# Editing a nanobody against alkylmercury lyase

The target is alkylmercury lyase from Granulosicoccus sp.

Target sequence: MLIQLLVFEGCPMAEPARENLKEALTTCGIDTFEEIDILDSKSPEELRGWGSPTILVNGQDISGHKKGGGVSCRIYNMPGGVPDVQSIVNSLRNNAQ

Starting nanobody, numbered sequentially along its chain: QVQLVETGGGLVQPGGSLKLSCAASGSTSGIIMEGWYRQAPGKQRELVATMSKDGRTYSEDSVKGRFTISRDNAKNTVYLQMNSLKPEDTAVYYCNAFDLGYDRRHYWGQGTQVTVSS

Computed backbone of the complex, before any changes:
Amino acid sequence: MLIQLLVFEGCPMAEPARENLKEALTTCGIDTFEEIDILDSKSPEELRGWGSPTILVNGQDISGHKKGGGVSCRIYNMPGGVPDVQSIVNSLRNNAQ
Amino acid sequence: QVQLVETGGGLVQPGGSLKLSCAASGSTSGIIMEGWYRQAPGKQRELVATMSKDGRTYSEDSVKGRFTISRDNAKNTVYLQMNSLKPEDTAVYYCNAFDLGYDRRHYWGQGTQVTVSS
Repeated sequence: MLIQLLVFEGCPMAEPARENLKEALTTCGIDTFEEIDILDSKSPEELRGWGSPTILVNGQDISGHKKGGGVSCRIYNMPGGVPDVQSIVNSLRNNAQ
Repeated sequence: QVQLVETGGGLVQPGGSLKLSCAASGSTSGIIMEGWYRQAPGKQRELVATMSKDGRTYSEDSVKGRFTISRDNAKNTVYLQMNSLKPEDTAVYYCNAFDLGYDRRHYWGQGTQVTVSS
């Protein structure tokens, strides 16, 4: 299972999303994920259409969003402005085979 | 280059309202995110509210329901409407813009003082 956190440095929503992802991974007993700075020159340009923060599980956005046209800072329609821990846990469990 | 100028700070009684303005000038087409931060004496600067380019907003829990961020694109101006002000809201308020331009840089205004006191 490939778990990716897409962020860029300076995005105010990146750290809350990282914290929630880490908590969800701990809950599921998963110890690894890949964090990608989408503005890094070494990162694939196609990832820039996802925005920051984005959580992909096997290449799919956990909130069901489709890739956009450019780099943006995402604010999710939920109380914390980022995917909550339970939504991430649900996505991780649904992808655990 | 982006320049940000905050206005609208001042002294207000508890329960009062203020509206802060942040006028942006210069090469603003690369701005993808704007926000308001505040710094109280002896504390670190903290996020208050932010707005993405598509108009979605986020506010910290301590101000949620009382502060509203908005934008006037024709004036290149971002606002913070602050209602039901409390002494705990006393701080210097800073406007911030994140630009995807050549340097991928945060720009900051000089700040405007908000004081909530009897």

All structures and binding effects here are computed predictions, not laboratory measurements.

## Mutant 1

Problem: What do you anticipate from isoleucine in place of Thr50 and asparagine in place of Arg56, in the binder's CDR2?

Solution: A predicted improvement, so both edits stay. Where Thr50 touches only target Pro12, Ile50 also reaches Met13 and Ile75. Asn56 keeps contact with target Ile75, though binder Tyr58 loses it. Broader hydrophobic packing may help, but neither edit is tested alone.

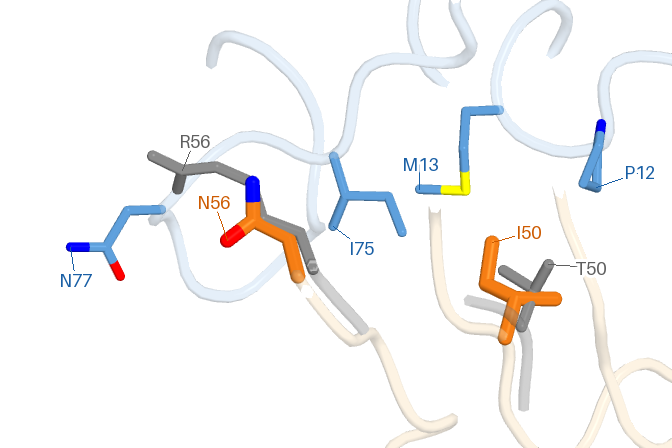
Ile50 and Asn56 near target Pro12, Met13 and Ile75, with old side chains gray, new ones orange and target residues blue. Each close-up shows one of several predicted models, with close polar atoms joined by dashes; the text counts only contacts that most of the models share.

## Mutant 2

Problem: Would histidine in place of Ile32 in CDR1, with proline in place of Leu100 in CDR3, hurt binding?

Solution: Yes, it is predicted to hurt badly. Ile32 normally meets target Phe8 and Ser72, and Leu100 meets target Leu39 and Val71, but this mutant cannot be placed reliably. Added polarity or a constrained backbone could be responsible.

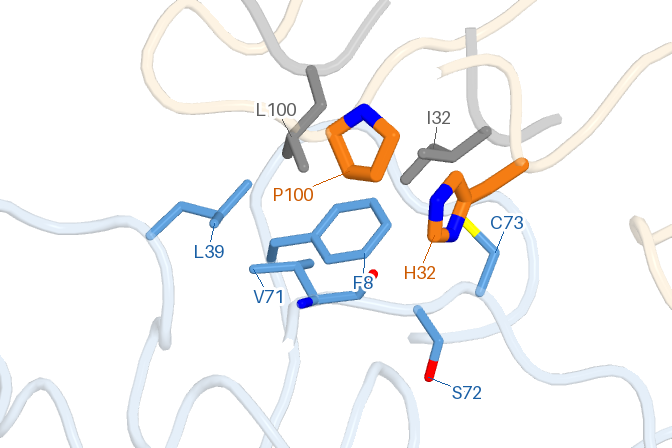
The His32 and Pro100 edits, with target Phe8, Leu39, Val71 and Ser72.

## Mutant 3

Problem: Does binding rise with glycine in place of Ser52 in CDR2?

Solution: No, predicted binding falls. Serine rests against target Ile75, whereas glycine only grazes it and Cys73. Removing the side chain probably costs packing and may loosen the loop.

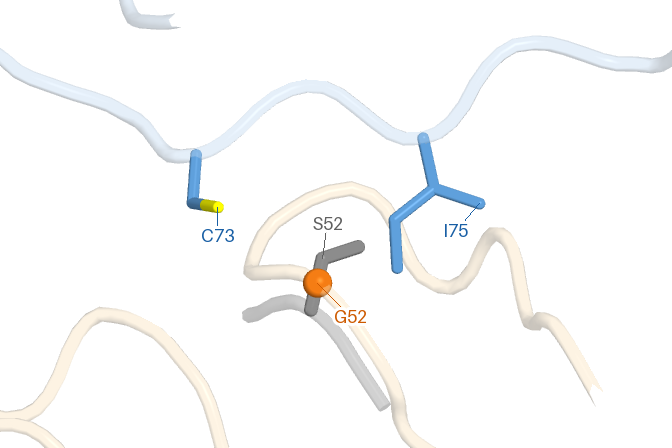
Gly52 near target Cys73 and Ile75.

## Mutant 4

Problem: If we introduce leucine in place of Met33 in CDR1, does binding go down?

Solution: No, it should hold steady. Both hydrophobic side chains touch target Pro12 and Cys73. With nothing gained, Met33 stays.

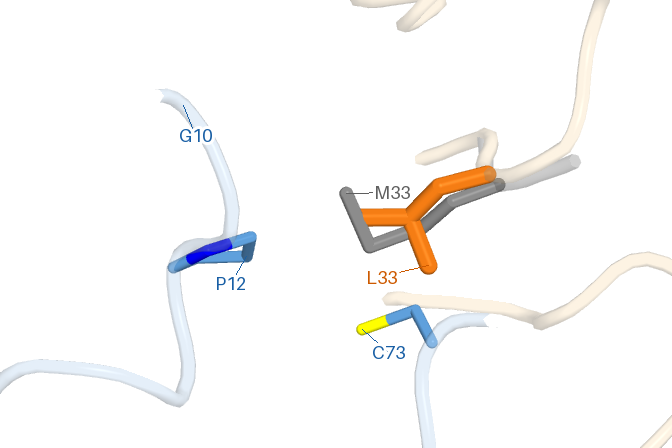
Leu33 near target Pro12 and Cys73.

## Mutant 5

Problem: Does leucine in place of Ser52, with glycine in place of Tyr58 in CDR2, improve on the best design so far?

Solution: No, predicted affinity is poorer. Leu52 extends beyond target Ile75 to Cys73 and Arg74, but Gly58 gives up tyrosine's contacts with target Met13 and Gly80. Binder Ile50 loses target Met13 and Ile75, and framework Lys64 loses its hydrogen bond to the target's Pro79 backbone. Losing the ring plausibly outweighs leucine's reach.

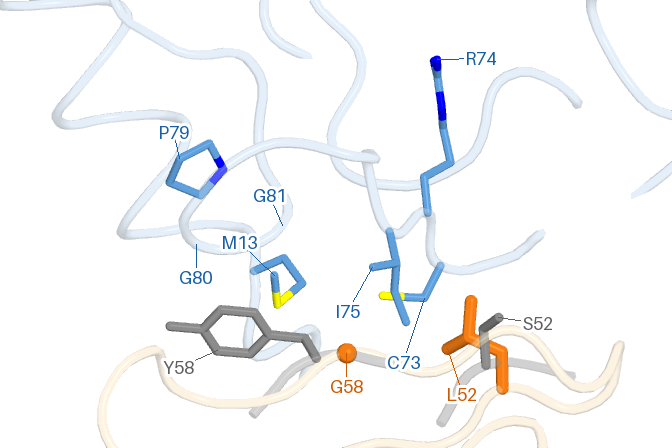
Leu52 and Gly58 near target Met13, Cys73, Arg74, Ile75 and Gly80.

## Mutant 6

Problem: What would you expect from leucine in place of Phe98 and valine in place of Leu100, in CDR3?

Solution: Better predicted binding, and both edits carry forward. Leu98 retains target Phe8, Val100 adds Phe8 to target Leu39 and Val71, and binder Met33 gains target Ile75. The smaller pair may fit this hydrophobic patch more snugly.

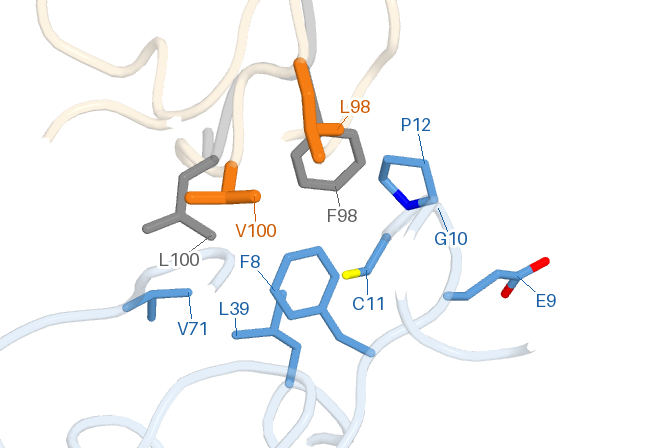
Leu98 and Val100 near target Phe8, Leu39 and Val71.

## Mutant 7

Problem: Would threonine in place of Tyr58 and aspartate in place of Leu98 weaken the binder's hold?

Solution: Yes, the predicted loss is large. No trustworthy pose emerges. Threonine may be too short to replace tyrosine against target Met13 and Gly80, while aspartate brings charge to a position facing the target's nonpolar Phe8.

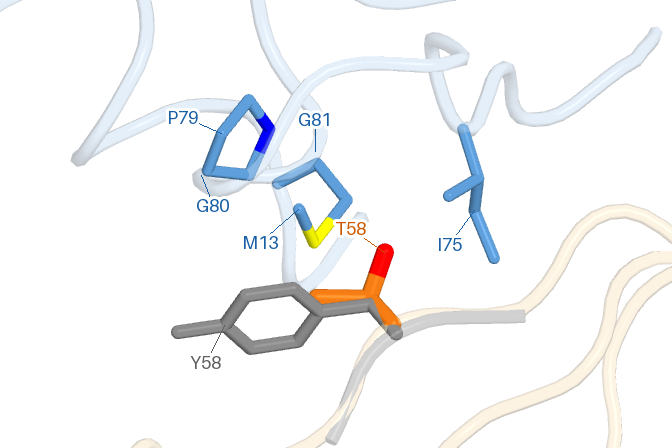
Thr58 overlaid on the earlier design's pose, near target Met13, Ile75 and Gly80.

## Mutant 8

Problem: Does binding rise with isoleucine in place of Met33 and, in CDR2, leucine in place of Thr57?

Solution: No, it is predicted to fall sharply, and the pose is uncertain. Met33 lies against target Pro12, Cys73 and Ile75, while Thr57 only brushes Ile75. Since leucine is tolerated at 33, isoleucine's branching near the backbone might fit poorly, but Leu57 could contribute.

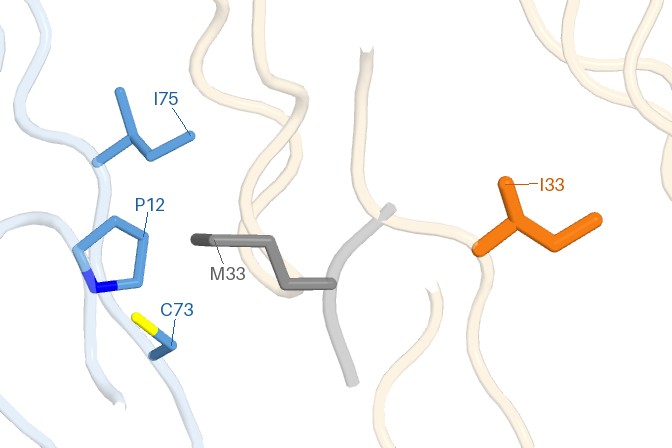
Ile33 overlaid on the earlier design's pose, near target Pro12, Cys73 and Ile75.

## Mutant 9

Problem: If we give the binder valine in place of Ile32, does binding drop?

Solution: No, predicted binding goes up, and Val32 joins the best design so far. It keeps target Cys73 but releases Phe8 and Ser72, while binder Leu98 gains target Gly10. Trimming one carbon may let neighbouring residues settle closer.

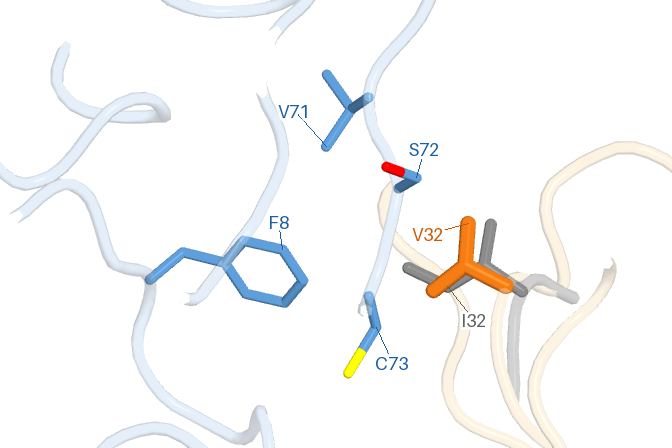
Val32 near target Phe8, Ser72 and Cys73.

## Mutant 10

Problem: Do alanine in place of Ile50 and arginine in place of Tyr58 give the binder better affinity?

Solution: No, modelled affinity is poorer. Ala50 abandons target Pro12 and Met13 and scarcely reaches Ile75. Arg58 keeps target Met13 and Ile75 but misses Gly80. Binder Val32 loses target Cys73, and Lys64 loses its hydrogen bond. Thinner hydrophobic packing is a likely cause.

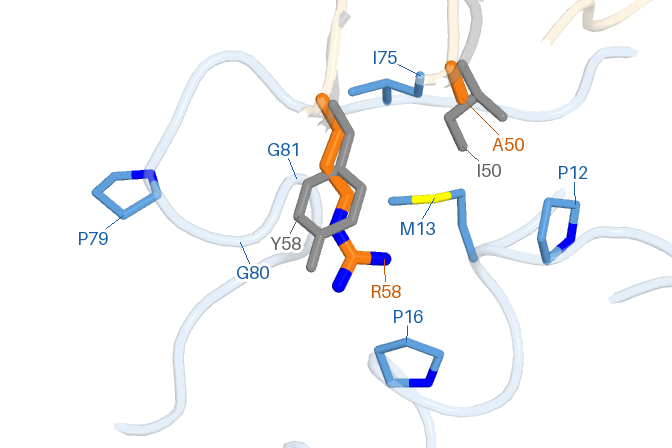
Ala50 and Arg58 near target Pro12, Met13, Ile75 and Gly80.

## Mutant 11

Problem: What do you anticipate from leucine in place of Tyr58 and, in CDR3, tyrosine in place of His106?

Solution: A predicted decline. Leu58 keeps tyrosine's partners, and Tyr106, like histidine, touches target Gly10 and hydrogen-bonds to its backbone. Elsewhere, binder Ile50 loses target Met13 and binder Lys64 loses its bond, suggesting a shift in the fit.

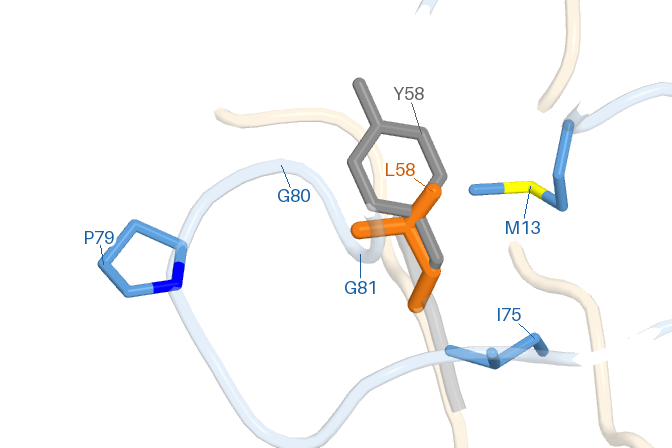
Leu58 near target Met13, Ile75 and Gly80.

## Mutant 12

Problem: Would tyrosine in place of Ser52, with leucine in place of Arg104 in CDR3, hurt binding?

Solution: Yes, severely, according to the prediction, which leaves the pose unresolved. Arg104 touches target Leu39 and forms a salt bridge with target Asp37, which leucine cannot do. Tyrosine may also crowd serine's spot beside target Ile75.

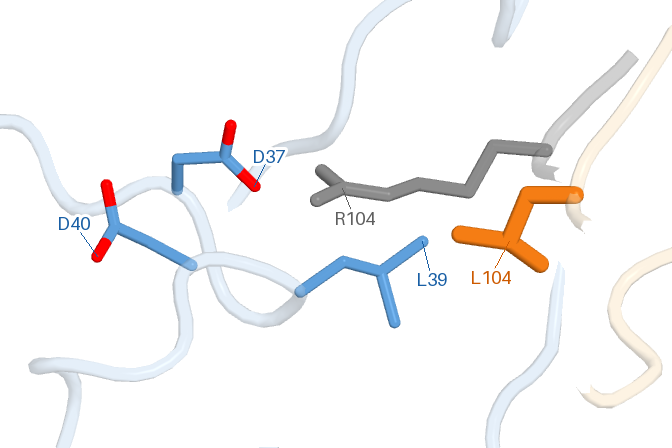
Leu104 overlaid on the earlier design's pose, near target Asp37, Leu39 and Asp40.

## Mutant 13

Problem: Does binding rise with isoleucine in place of Val32 and leucine in place of Thr57 in the binder?

Solution: No, computed binding falls. Ile32 trades target Cys73 for Phe8 and Ser72, while residue 57 still only skims target Ile75. Binder Tyr58 gains target Gly81, but Leu98 loses target Gly10 and Asn56 loses a hydrogen bond to the target's Ile75 backbone. Reversing mutant 9 probably accounts for at least part of this.

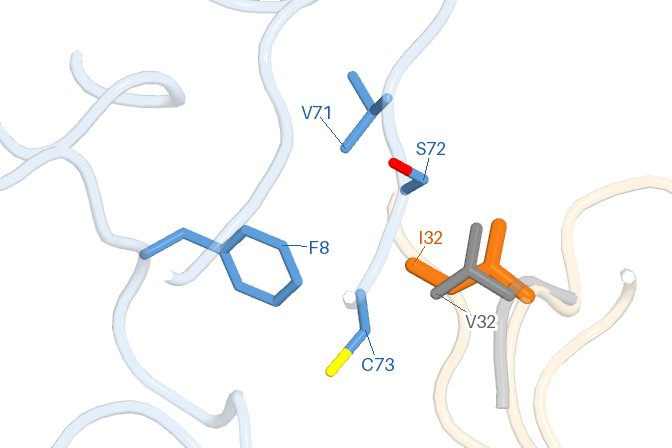
Ile32 near target Phe8, Ser72 and Cys73.

## Mutant 14

Problem: If we now put leucine in place of Met33 in the best design so far, does binding go down?

Solution: No, it is again predicted to hold steady. Leucine preserves contact with target Pro12, Cys73 and Ile75, although binder Ile50 loses Pro12. Met33 stays.

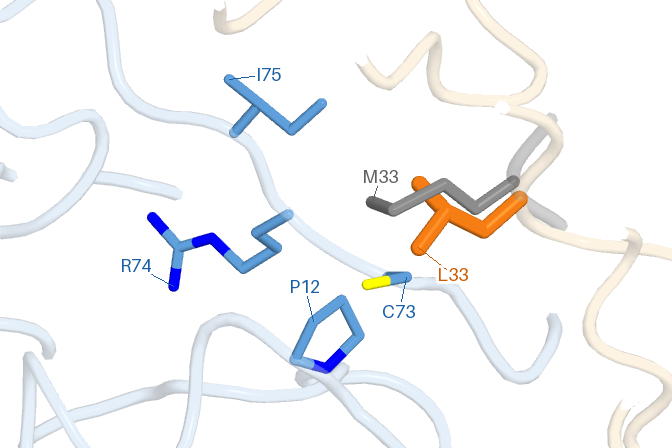
Leu33 near target Pro12, Cys73 and Ile75.

## Mutant 15

Problem: Does tyrosine in place of Leu98 improve the binder's affinity?

Solution: No, expected affinity is poorer. Tyrosine keeps target Phe8 and Gly10 and even adds a hydrogen bond to the target's Glu9 backbone, so the contacts do not explain the decline. Perhaps burying the hydroxyl costs more than its bond returns.

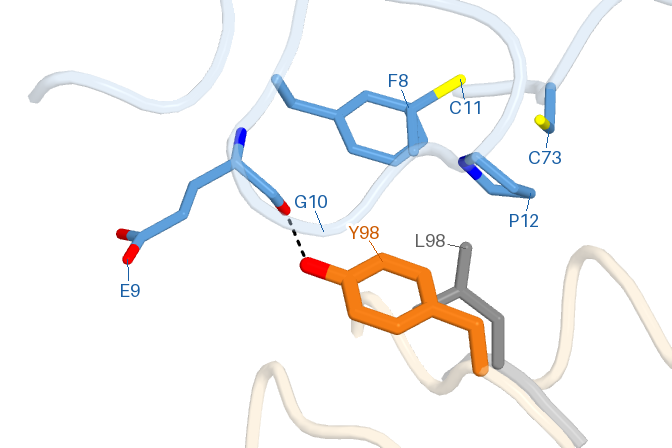
Tyr98 near target Phe8, Glu9 and Gly10.

## Mutant 16

Problem: What would you expect from aspartate in place of Val32 and glycine in place of Ser52 in the binder?

Solution: Weaker predicted binding. Asp32 swaps packing against target Cys73 for a hydrogen bond to its backbone and contact with Ser72. Gly52 hardly reaches target Ile75. Binder Ile50 loses target Met13, Val100 loses target Leu39, and Lys64 loses its bond. Glycine alone is unfavorable in mutant 3, so aspartate's share is unclear.

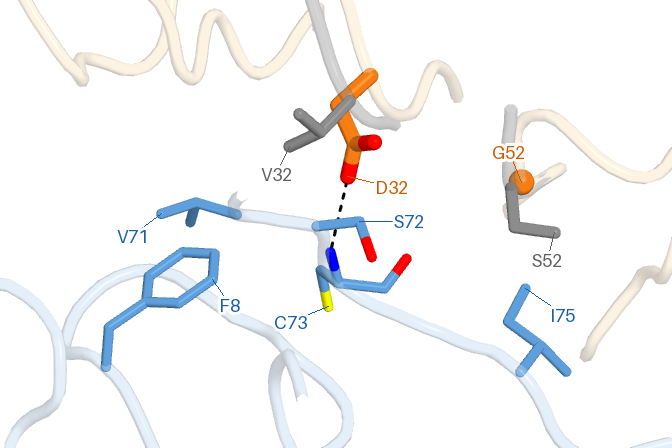
Asp32 and Gly52 near target Ser72, Cys73 and Ile75.

## Mutant 17

Problem: Would alanine in place of Ser52 and phenylalanine in place of Leu98 weaken the binder's hold?

Solution: No, little effect is predicted, and neither edit is kept. Alanine preserves serine's contact with target Ile75. Phe98 adds target Cys11 and Cys73 to Phe8 and Gly10, yet the extra contact brings no net gain.

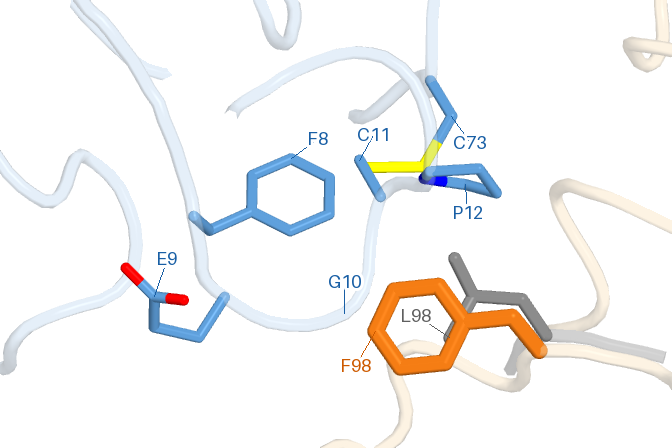
Phe98 near target Phe8, Gly10, Cys11 and Cys73.

## What this target wants

The best design overall is mutant 9, carrying Val32, Ile50, Asn56, Leu98 and Val100. It is predicted to bind far better than the starting nanobody, with moderate confidence in its modelled interface.

Final sequence: QVQLVETGGGLVQPGGSLKLSCAASGSTSGIVMEGWYRQAPGKQRELVAIMSKDGNTYSEDSVKGRFTISRDNAKNTVYLQMNSLKPEDTAVYYCNALDVGYDRRHYWGQGTQVTVSS

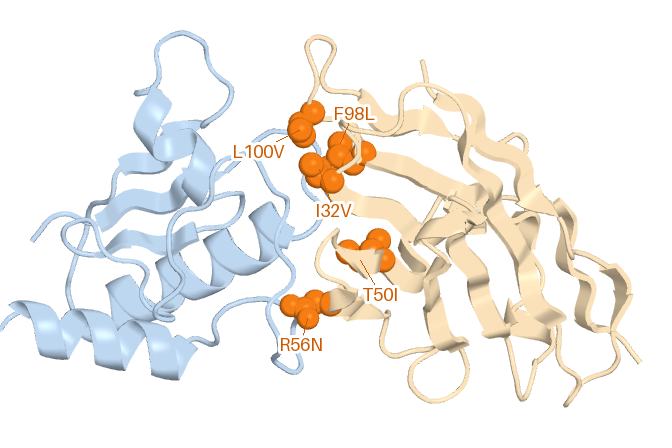
The final complex, with the target pale blue, the binder pale orange and side chains that differ from the start as orange spheres.

The predictions favor hydrophobic coverage of two target patches. Over target Pro12, Met13, Cys73 and Ile75, the binder does best with valine at 32, methionine or leucine at 33, isoleucine at 50, a small side chain at 52 and tyrosine at 58. Over target Phe8, Leu39 and Val71, the compact binder pair Leu98 and Val100 serves well.

Polar contacts complete the modelled interface. Binder Asn56, Lys64 and His106 hydrogen-bond to the target backbone at Ile75, Pro79 and Gly10 respectively, and binder Arg104 pairs with target Asp37.

In the binder, the predictions disfavor glycine at 52 and tyrosine at 98. Every mutant replacing Tyr58 also fares worse, though always with a second edit. Paired edits likewise suggest caution with polar residues at 32, isoleucine at 33, alanine at 50, bulk at 52, leucine at 57, aspartate at 98, proline at 100 and removal of Arg104. Added contacts alone do not guarantee better predicted binding.